Designing an antibody against a Leptospira TRL-like family protein

The target is a TRL-like family protein from Leptospira: METGLTATKEGFSCSISYLGLVAYGDASIEMAQRQGNIKEITSIELETYNFFGIYAKLCTVTRGN

The starting antibody Fv, numbered sequentially along each chain: VH: QVQLVQSGAEVKKPGASVKVSCKAFGYTYSEYLIHWVRQAPGQGLEWVGWILTGPGPTNYAQKFQGRVTMTRDTSISTAYMELSRLRSDDTAVYYCAREDVSLGTFEIWGQGTMVTVSS VL: DIQMTQSPSSVSASVGDRVTIACRASESSTHFYNWYQQRPGKAPQLLIYAIKYLHSGVPSRFSGSGSGTDFTLTINSLQPEDFATYYCQQRKRSSPTFGGGTKLEIK

This is the structural model for those sequences.
Amino acid sequence: METGLTATKEGFSCSISYLGLVAYGDASIEMAQRQGNIKEITSIELETYNFFGIYAKLCTVTRGN
Amino acid sequence: QVQLVQSGAEVKKPGASVKVSCKAFGYTYSEYLIHWVRQAPGQGLEWVGWILTGPGPTNYAQKFQGRVTMTRDTSISTAYMELSRLRSDDTAVYYCAREDVSLGTFEIWGQGTMVTVSS
Amino acid sequence: DIQMTQSPSSVSASVGDRVTIACRASESSTHFYNWYQQRPGKAPQLLIYAIKYLHSGVPSRFSGSGSGTDFTLTINSLQPEDFATYYCQQRKRSSPTFGGGTKLEIK
Repeated sequence: METGLTATKEGFSCSISYLGLVAYGDASIEMAQRQGNIKEITSIELETYNFFGIYAKLCTVTRGN
Repeated sequence: QVQLVQSGAEVKKPGASVKVSCKAFGYTYSEYLIHWVRQAPGQGLEWVGWILTGPGPTNYAQKFQGRVTMTRDTSISTAYMELSRLRSDDTAVYYCAREDVSLGTFEIWGQGTMVTVSS
Repeated sequence: DIQMTQSPSSVSASVGDRVTIACRASESSTHFYNWYQQRPGKAPQLLIYAIKYLHSGVPSRFSGSGSGTDFTLTINSLQPEDFATYYCQQRKRSSPTFGGGTKLEIK
């Protein structure tokens, strides 16, 4: 999501999963927004790392003001 | 409040094995990513590996592959690290630490367990 | 693995000084660089996470900054309790790595 406004803040939150069945952590947009103390989101980005479907890490990155 | 309490100091001879425990205390026990980090006297921090205490999978630093085994007993909220074929350069303080997965931080550390390997 | 190069390995400073410690990663990341403080005889403690966020209870004289592969820890107006060893850490990959440490000593 892009709004065209320049962001001044960034937030993030991550989760990991094992075998795609068990997840630890919280990578919701809401948690990432709260972590960065963002009032108005201007963009959302997902960062991922996957090791053959056995281990996966997902981080939600929010940017805004 | 979550705490990690480790087993006491160990003195071992070269060739032996050592098993260090790390017991979690807190209001609610849950599944955690537990790391083991060691520090030789006067040296820096060296990551040994991690275990996901619920389902049990592990990831070890290459240097320790084949010599380290990380296990857990979920019924007593305890993680273990066993290091075999000890040698004098394994002398170190061994820490356990719990990761806050959402932030990627080692927020809670055990007090450390000194393992001394001498002949 | 991501290698972390930390400098200097030691620094002597006086109470009230400003000290800067540098860390360079072999791979870029934006959120997974942390700083830990270790006082003599104690376990490490989280100081700064995600480059710039102070952990709860950490005094404001500590700050973190950086981008790409280069980031720094700055202590403004050094206090007696700040004499400790400082470690940077990356946590992007499944295998975290630490910098070699910087020992901050009283001059």

All structures and binding effects here are model predictions, not experimental findings.

1. Heavy V101 rests against target S15, I16, Y24 and G25, and light H31 hydrogen-bonds to target E10 and E47. Heavy G54 grazes target Y24, and light K92 target K57. True or false: with heavy G54W and V101Y plus light H31T and K92F, the antibody binds less well? Result: True, predicted binding is far weaker, and the start remains the working design. The mutant cannot be placed reliably on the target, so its contacts offer no explanation.

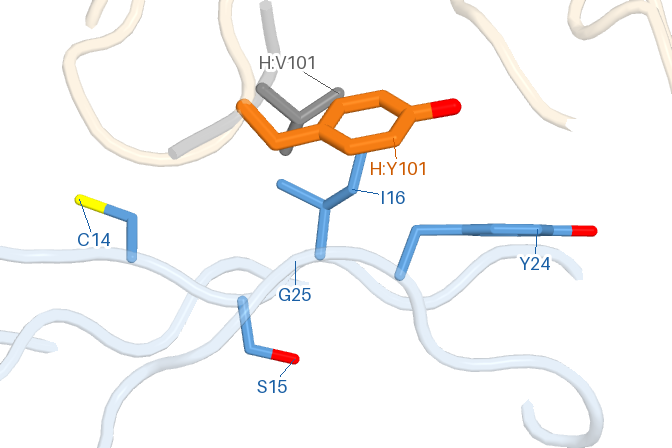
Heavy V101Y, with the old side chain in gray, the new one in orange and target C14, S15, I16, Y24 and G25 in blue. In every panel, a dashed line is a polar contact in that particular model; the text follows the consensus of the predictions, so the two can differ.

2. Heavy S102 hydrogen-bonds to the backbone at target C14 and D26, while light F32 lies against target C14, K57 and C59. Following heavy S102T and light F32Y, how does binding compare with the working design? Result: It is predicted to be better, and both swaps carry forward. Threonine keeps the bonds and adds packing against target S13 and D26, while tyrosine hydrogen-bonds to target E47. The extra methyl, the extra hydroxyl or both may explain the gain.

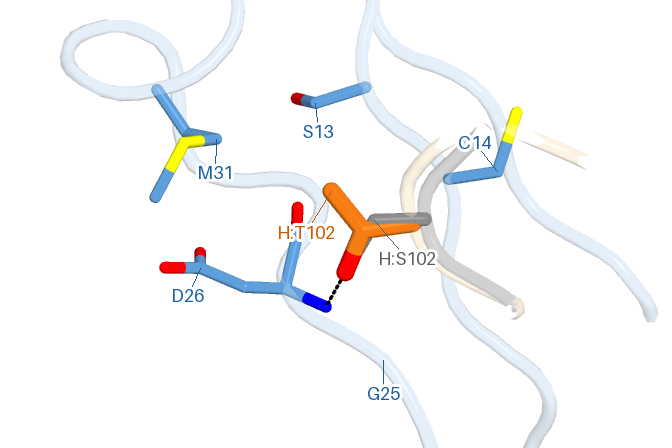
Heavy S102T beside target S13, C14, G25, D26 and M31.

3. Heavy L33 touches target I16, and light H31 bonds to target E10 and E47. Heavy G104 and light R93 have no steady target partner. Would heavy L33I and G104S plus light H31R and R93T make the binder better? Result: Probably, yes; predicted binding improves, and this mutant becomes the working design. Light R31 forms salt bridges with target E10 and E47, which plausibly outweigh the like charge of nearby target R63. Heavy S104 hydrogen-bonds to target K57, heavy I33 reaches target Y24, and light T93 brushes target F51, so no single swap can take the credit.

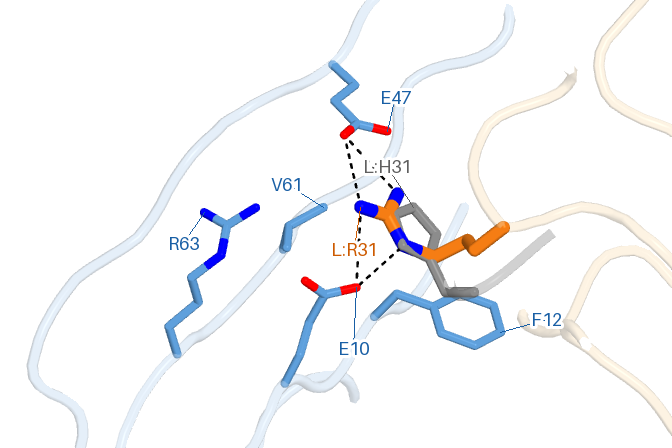
Light H31R among target E10, F12, E47, V61 and R63.

4. Heavy I33 contacts target I16 and Y24, heavy W50 meets target Y55, and heavy P57 meets target Y18. Light T93 skims target F51. Do heavy I33E, W50Y and P57F plus light T93L leave affinity intact? Result: No, predicted affinity drops, and the swaps are discarded. Heavy F57 reaches target Y18 and L19, but heavy E33, heavy Y50 and light L93 make only glancing contact. A charge and a smaller ring probably cover this hydrophobic surface less well.

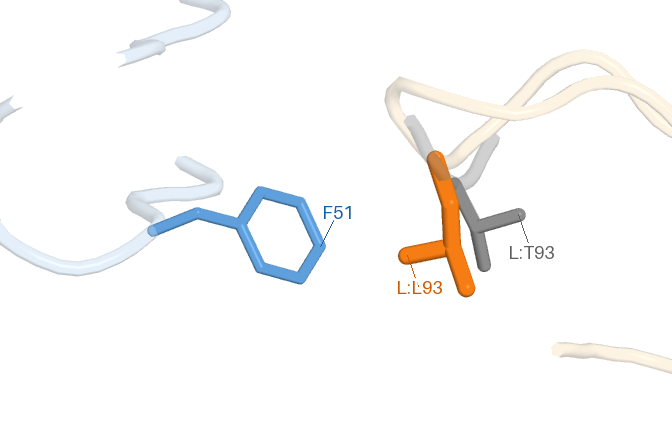
Light T93L shown with target F51.

5. Heavy T102 sits against target S13, D26 and M31 and bonds to the backbone at target C14 and D26. Heavy S104 bonds to target K57. True or false: with heavy T102I and S104A, the antibody no longer binds as well as the working design? Result: True, it is predicted to bind far less well, and neither swap stays. No trustworthy bound structure emerges. Each swap removes a hydroxyl, so lost hydrogen bonds are a reasonable guess.

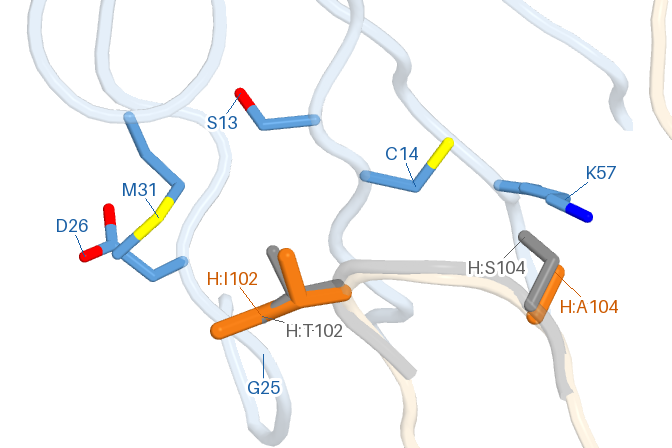
Heavy T102I and S104A laid onto the earlier design's pose, near target S13, C14, D26, M31 and K57.

6. Heavy T102 bonds to the backbone of target D26, and light Y32 to target E47. Light K92 leans on target Y49, and light S94 on target F51 and Y55. Following heavy T102I plus light Y32F, K92R and S94E, how does the mutant compare? Result: Its modelled binding is worse, so the working design stands. Light R92 and E94 keep their predecessors' partners. Heavy I102 and light F32 still pack against the target but lose the bonds to its D26 and E47, suggesting that packing cannot replace those hydroxyls.

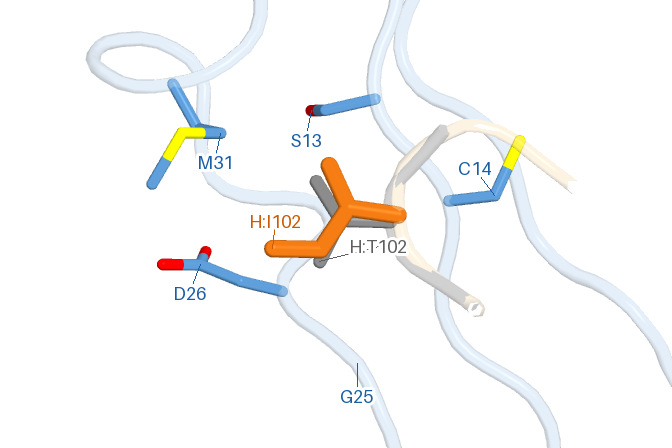
Heavy T102I with target S13, C14, G25, D26 and M31.

7. Heavy S30 and T53 both sit at the fringe of target Y24. Would heavy S30F and T53E make the binder better? Result: Probably not; the prediction looks worse, and both are dropped. The new side chains still only graze target Y24. Elsewhere light Y53 leaves target Q35 while other packing appears, so the contacts do not clearly explain the decline.

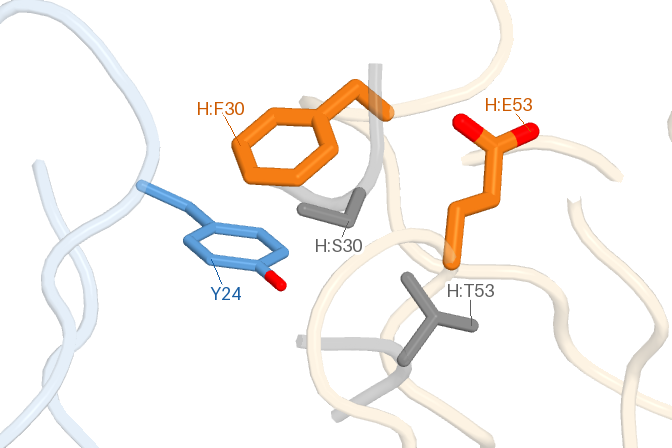
Heavy S30F and T53E near target Y24.

8. Heavy V101 and T102 lie along target S13 to I16 and Y24 to D26. Light Y49, a framework residue, touches target F12, and light S94 touches target F51 and Y55. Do heavy V101Y and T102L plus light Y49V and S94M leave affinity intact? Result: No, computed affinity falls sharply, and the mutant is set aside. Its position on the target is too uncertain to read contacts. Both mutants carrying heavy V101Y end this way, hinting that tyrosine is too bulky there, though neither isolates that swap.

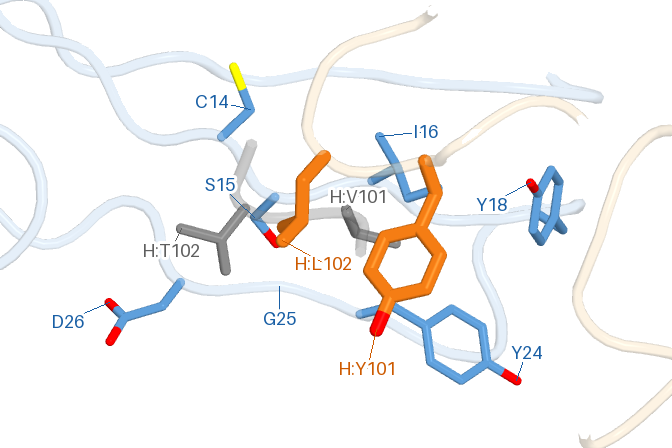
Heavy T102L and V101Y beside target C14, S15, I16, Y18, Y24, G25 and D26.

9. Heavy S104 bonds to target K57. Light Y32 bonds to target E47 and nestles among target F12, C14, Y49 and C59. True or false: with heavy S104A and light Y32N, the antibody binds less well? Result: True, predicted binding weakens, and the working design is unchanged. Both bonds disappear, and the small asparagine only skims target C14, K57 and C59. Light T30 picks up a bond to target E47, apparently too little to compensate.

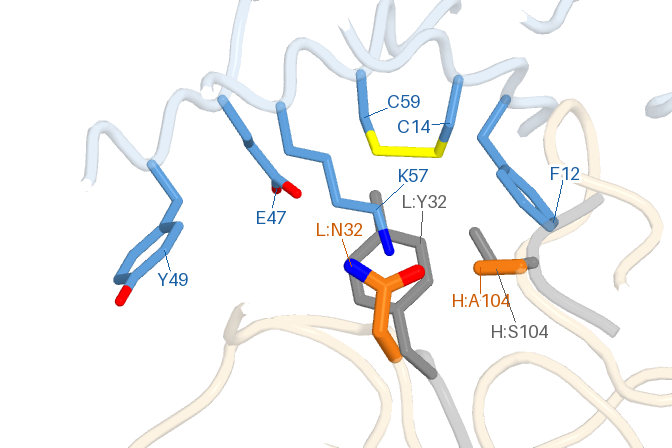
Light Y32N and heavy S104A with target F12, C14, E47, Y49, K57 and C59.

10. The backbone of heavy G54 bonds to target Y24, which heavy P55 brushes. Light K92 contacts target Y49, and light S94 target F51 and Y55. Following heavy G54K and P55I plus light K92G and S94M, how does binding compare? Result: It is predicted to be better, making this the working design. Heavy K54 and I55 both reach target V22, and the lysine also lies along target Y24. Light G92 makes little contact, but light M94 spans target Y49, F51 and Y55 and bonds to target Y49 through its backbone. Broader nonpolar contact in either region may account for the gain.

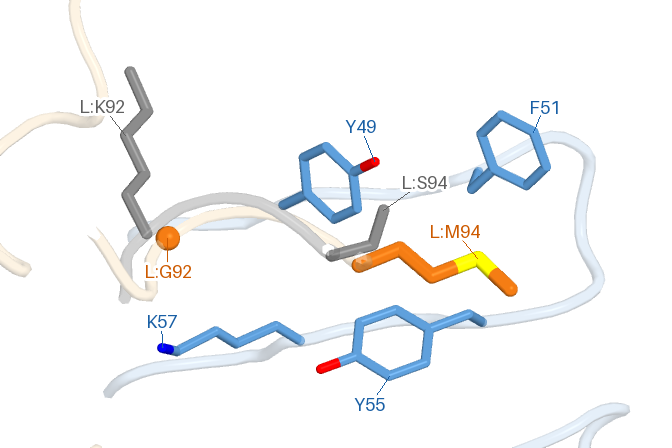
Light S94M and K92G beside target Y49, F51, Y55 and K57.

11. Heavy S104 bonds to target K57 and light Y32 to target E47. Heavy E99 grazes target I16, and light G92 target Y49 and K57. Would heavy E99D and S104G plus light Y32Q and G92K make the binder better? Result: Probably not; modelled binding is worse, and nothing carries forward. Heavy D99 and G104 have no lasting target contact, and light K92 has little. Light Q32 bonds to target K57 but gives up the ring's packing and the bond to target E47, a likely part of the cost.

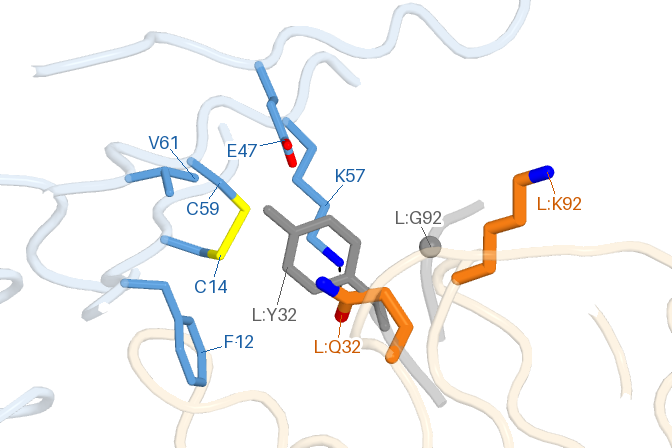
Light Y32Q and G92K with target F12, C14, E47, K57, C59 and V61.

12. Heavy L52 touches target Y18 and Y24, and heavy P57 also meets target Y18. Light K52 forms a salt bridge with target E10, and light T93 rests on target Y49. Do heavy L52I and P57W plus light K52H and T93G leave affinity intact? Result: No, predicted affinity drops steeply, and the swaps are rejected. The heavy positions keep their partners, and light G93 trades its packing for a backbone bond to target Y55. Light H52 loses the salt bridge, which may contribute, though the contacts do not clearly account for so large a fall.

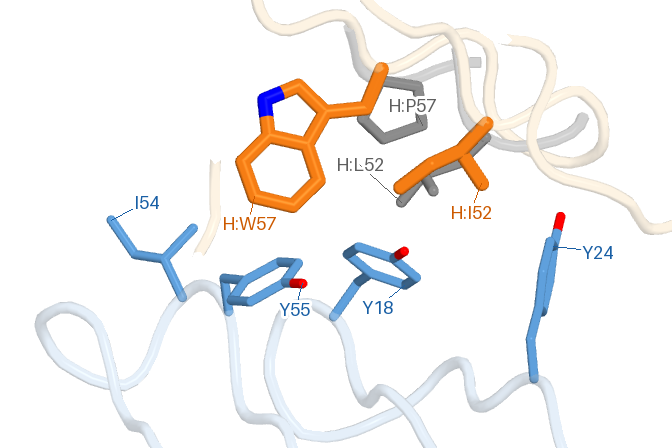
Heavy L52I and P57W near target Y18, Y24, I54 and Y55.

13. Light A50 sits against target F12, and light T93 against target Y49. True or false: with light A50M and T93V, the antibody no longer binds as well? Result: True, it is expected to bind less well, so the working design stays. Both positions keep their partners, but heavy L103 leaves target F12, heavy T102 loses its bond to target D26, and light R31 its salt bridge to target E10. The larger methionine may crowd its neighbours around target F12.

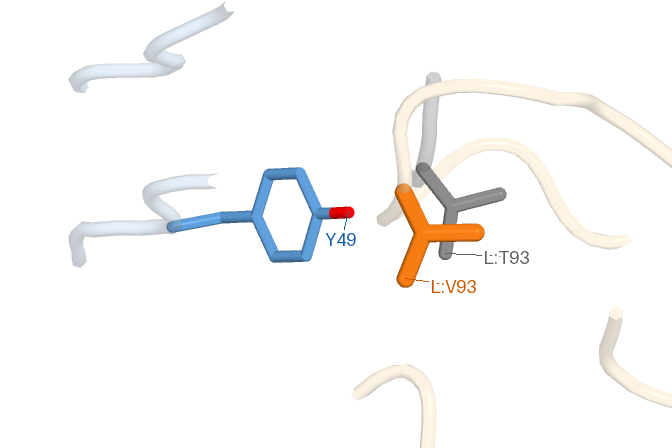
Light T93V beside target Y49.

14. Heavy K54 lies along target V22 and Y24, and light T93 touches target Y49. Light Y32 and Y53 both contact target F12, bonding respectively to target E47 and the backbone of target E10. Following heavy K54F plus light Y32W, Y53I and T93I, how does the mutant compare? Result: Its predicted binding is far worse, and it is dropped. Heavy F54 and light W32 stay in contact, but both tyrosines' hydrogen bonds vanish and light I93 has no steady partner. Losing these polar anchors probably contributes.

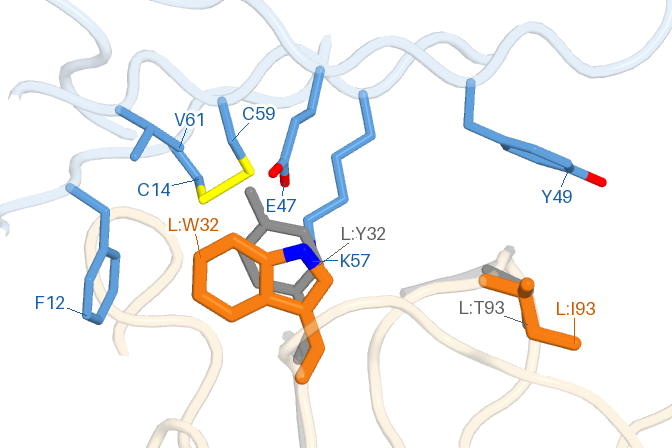
Light Y32W and T93I with target F12, C14, E47, Y49, K57, C59 and V61.

15. Heavy I33 contacts target Y24, heavy L103 contacts target F12, and heavy S104 bonds to target K57. Light G92 skims target Y49 and K57. Would heavy I33L, L103Q and S104A plus light G92Q make the binder better? Result: Probably not; computed binding is worse, and the working design holds. Heavy L33 meets target I16 and Y24, but both glutamines make only faint contact and alanine cannot keep the bond to target K57. That loss and looser packing at target F12 are the likely costs.

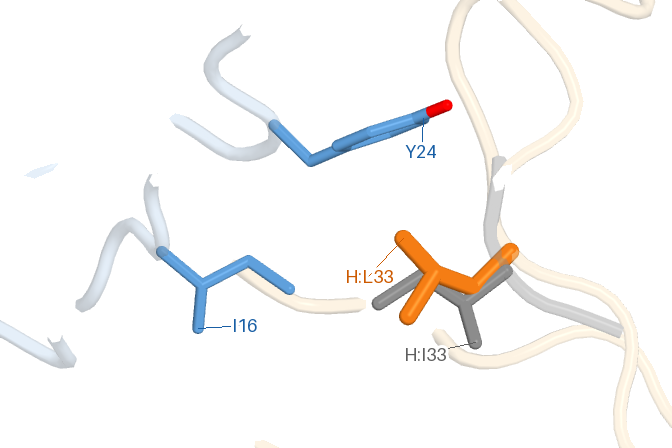
Heavy I33L next to target I16 and Y24.

16. Heavy K54 rests on target V22 and Y24, and heavy L103 on target F12. Do heavy K54I and L103Y leave affinity intact? Result: No, predicted affinity drops, and neither is kept. Heavy Y103 holds target F12 and reaches target Q35, but heavy I54 only brushes target Y24, and light K52 loses its salt bridge to target E10. Either loss could explain the decline.

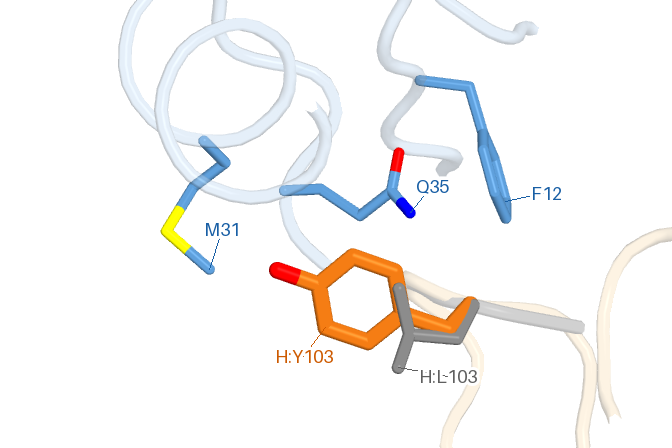
Heavy L103Y among target F12, M31 and Q35.

The best design is mutant 10, predicted to bind far better than the start. It carries heavy L33I, G54K, P55I, S102T and G104S with light H31R, F32Y, K92G, R93T and S94M: VH: QVQLVQSGAEVKKPGASVKVSCKAFGYTYSEYIIHWVRQAPGQGLEWVGWILTKIGPTNYAQKFQGRVTMTRDTSISTAYMELSRLRSDDTAVYYCAREDVTLSTFEIWGQGTMVTVSS VL: DIQMTQSPSSVSASVGDRVTIACRASESSTRYYNWYQQRPGKAPQLLIYAIKYLHSGVPSRFSGSGSGTDFTLTINSLQPEDFATYYCQQRGTMSPTFGGGTKLEIK

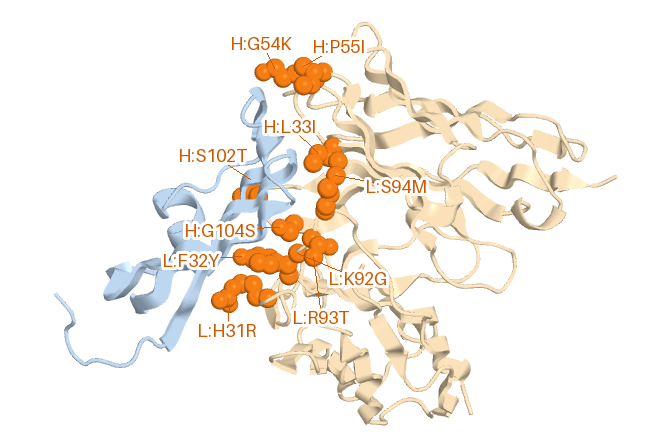
The final complex, with the target in pale blue, the antibody in pale orange and side chains that differ from the start as orange spheres.

So what does this target want? Because the swaps come in groups, each position's preference is an inference. On the heavy chain, the predictions favor a compact V101, a nonpolar L103 against target F12, and small hydroxyl side chains at 102 and 104 that bond to the backbone of target D26 and to target K57. Heavy I33, W50, L52, I55 and P57, along with the long side chain of K54, cover target Y18, V22, Y24 and Y55.

On the light chain, they favor positive charges at 31 and 52 facing the acidic patch of target E10 and E47, and tyrosines at 32 and 53 that combine packing against target F12 with hydrogen bonds. A small residue suits light 50. Methionine at light 94 fits the aromatic patch of target Y49, F51 and Y55, though it does not rescue mutant 8.

The predictions disfavor mutants that strip those hydroxyls, break the salt bridges, put an acid at heavy 33, or add bulk at heavy 101 or light 50.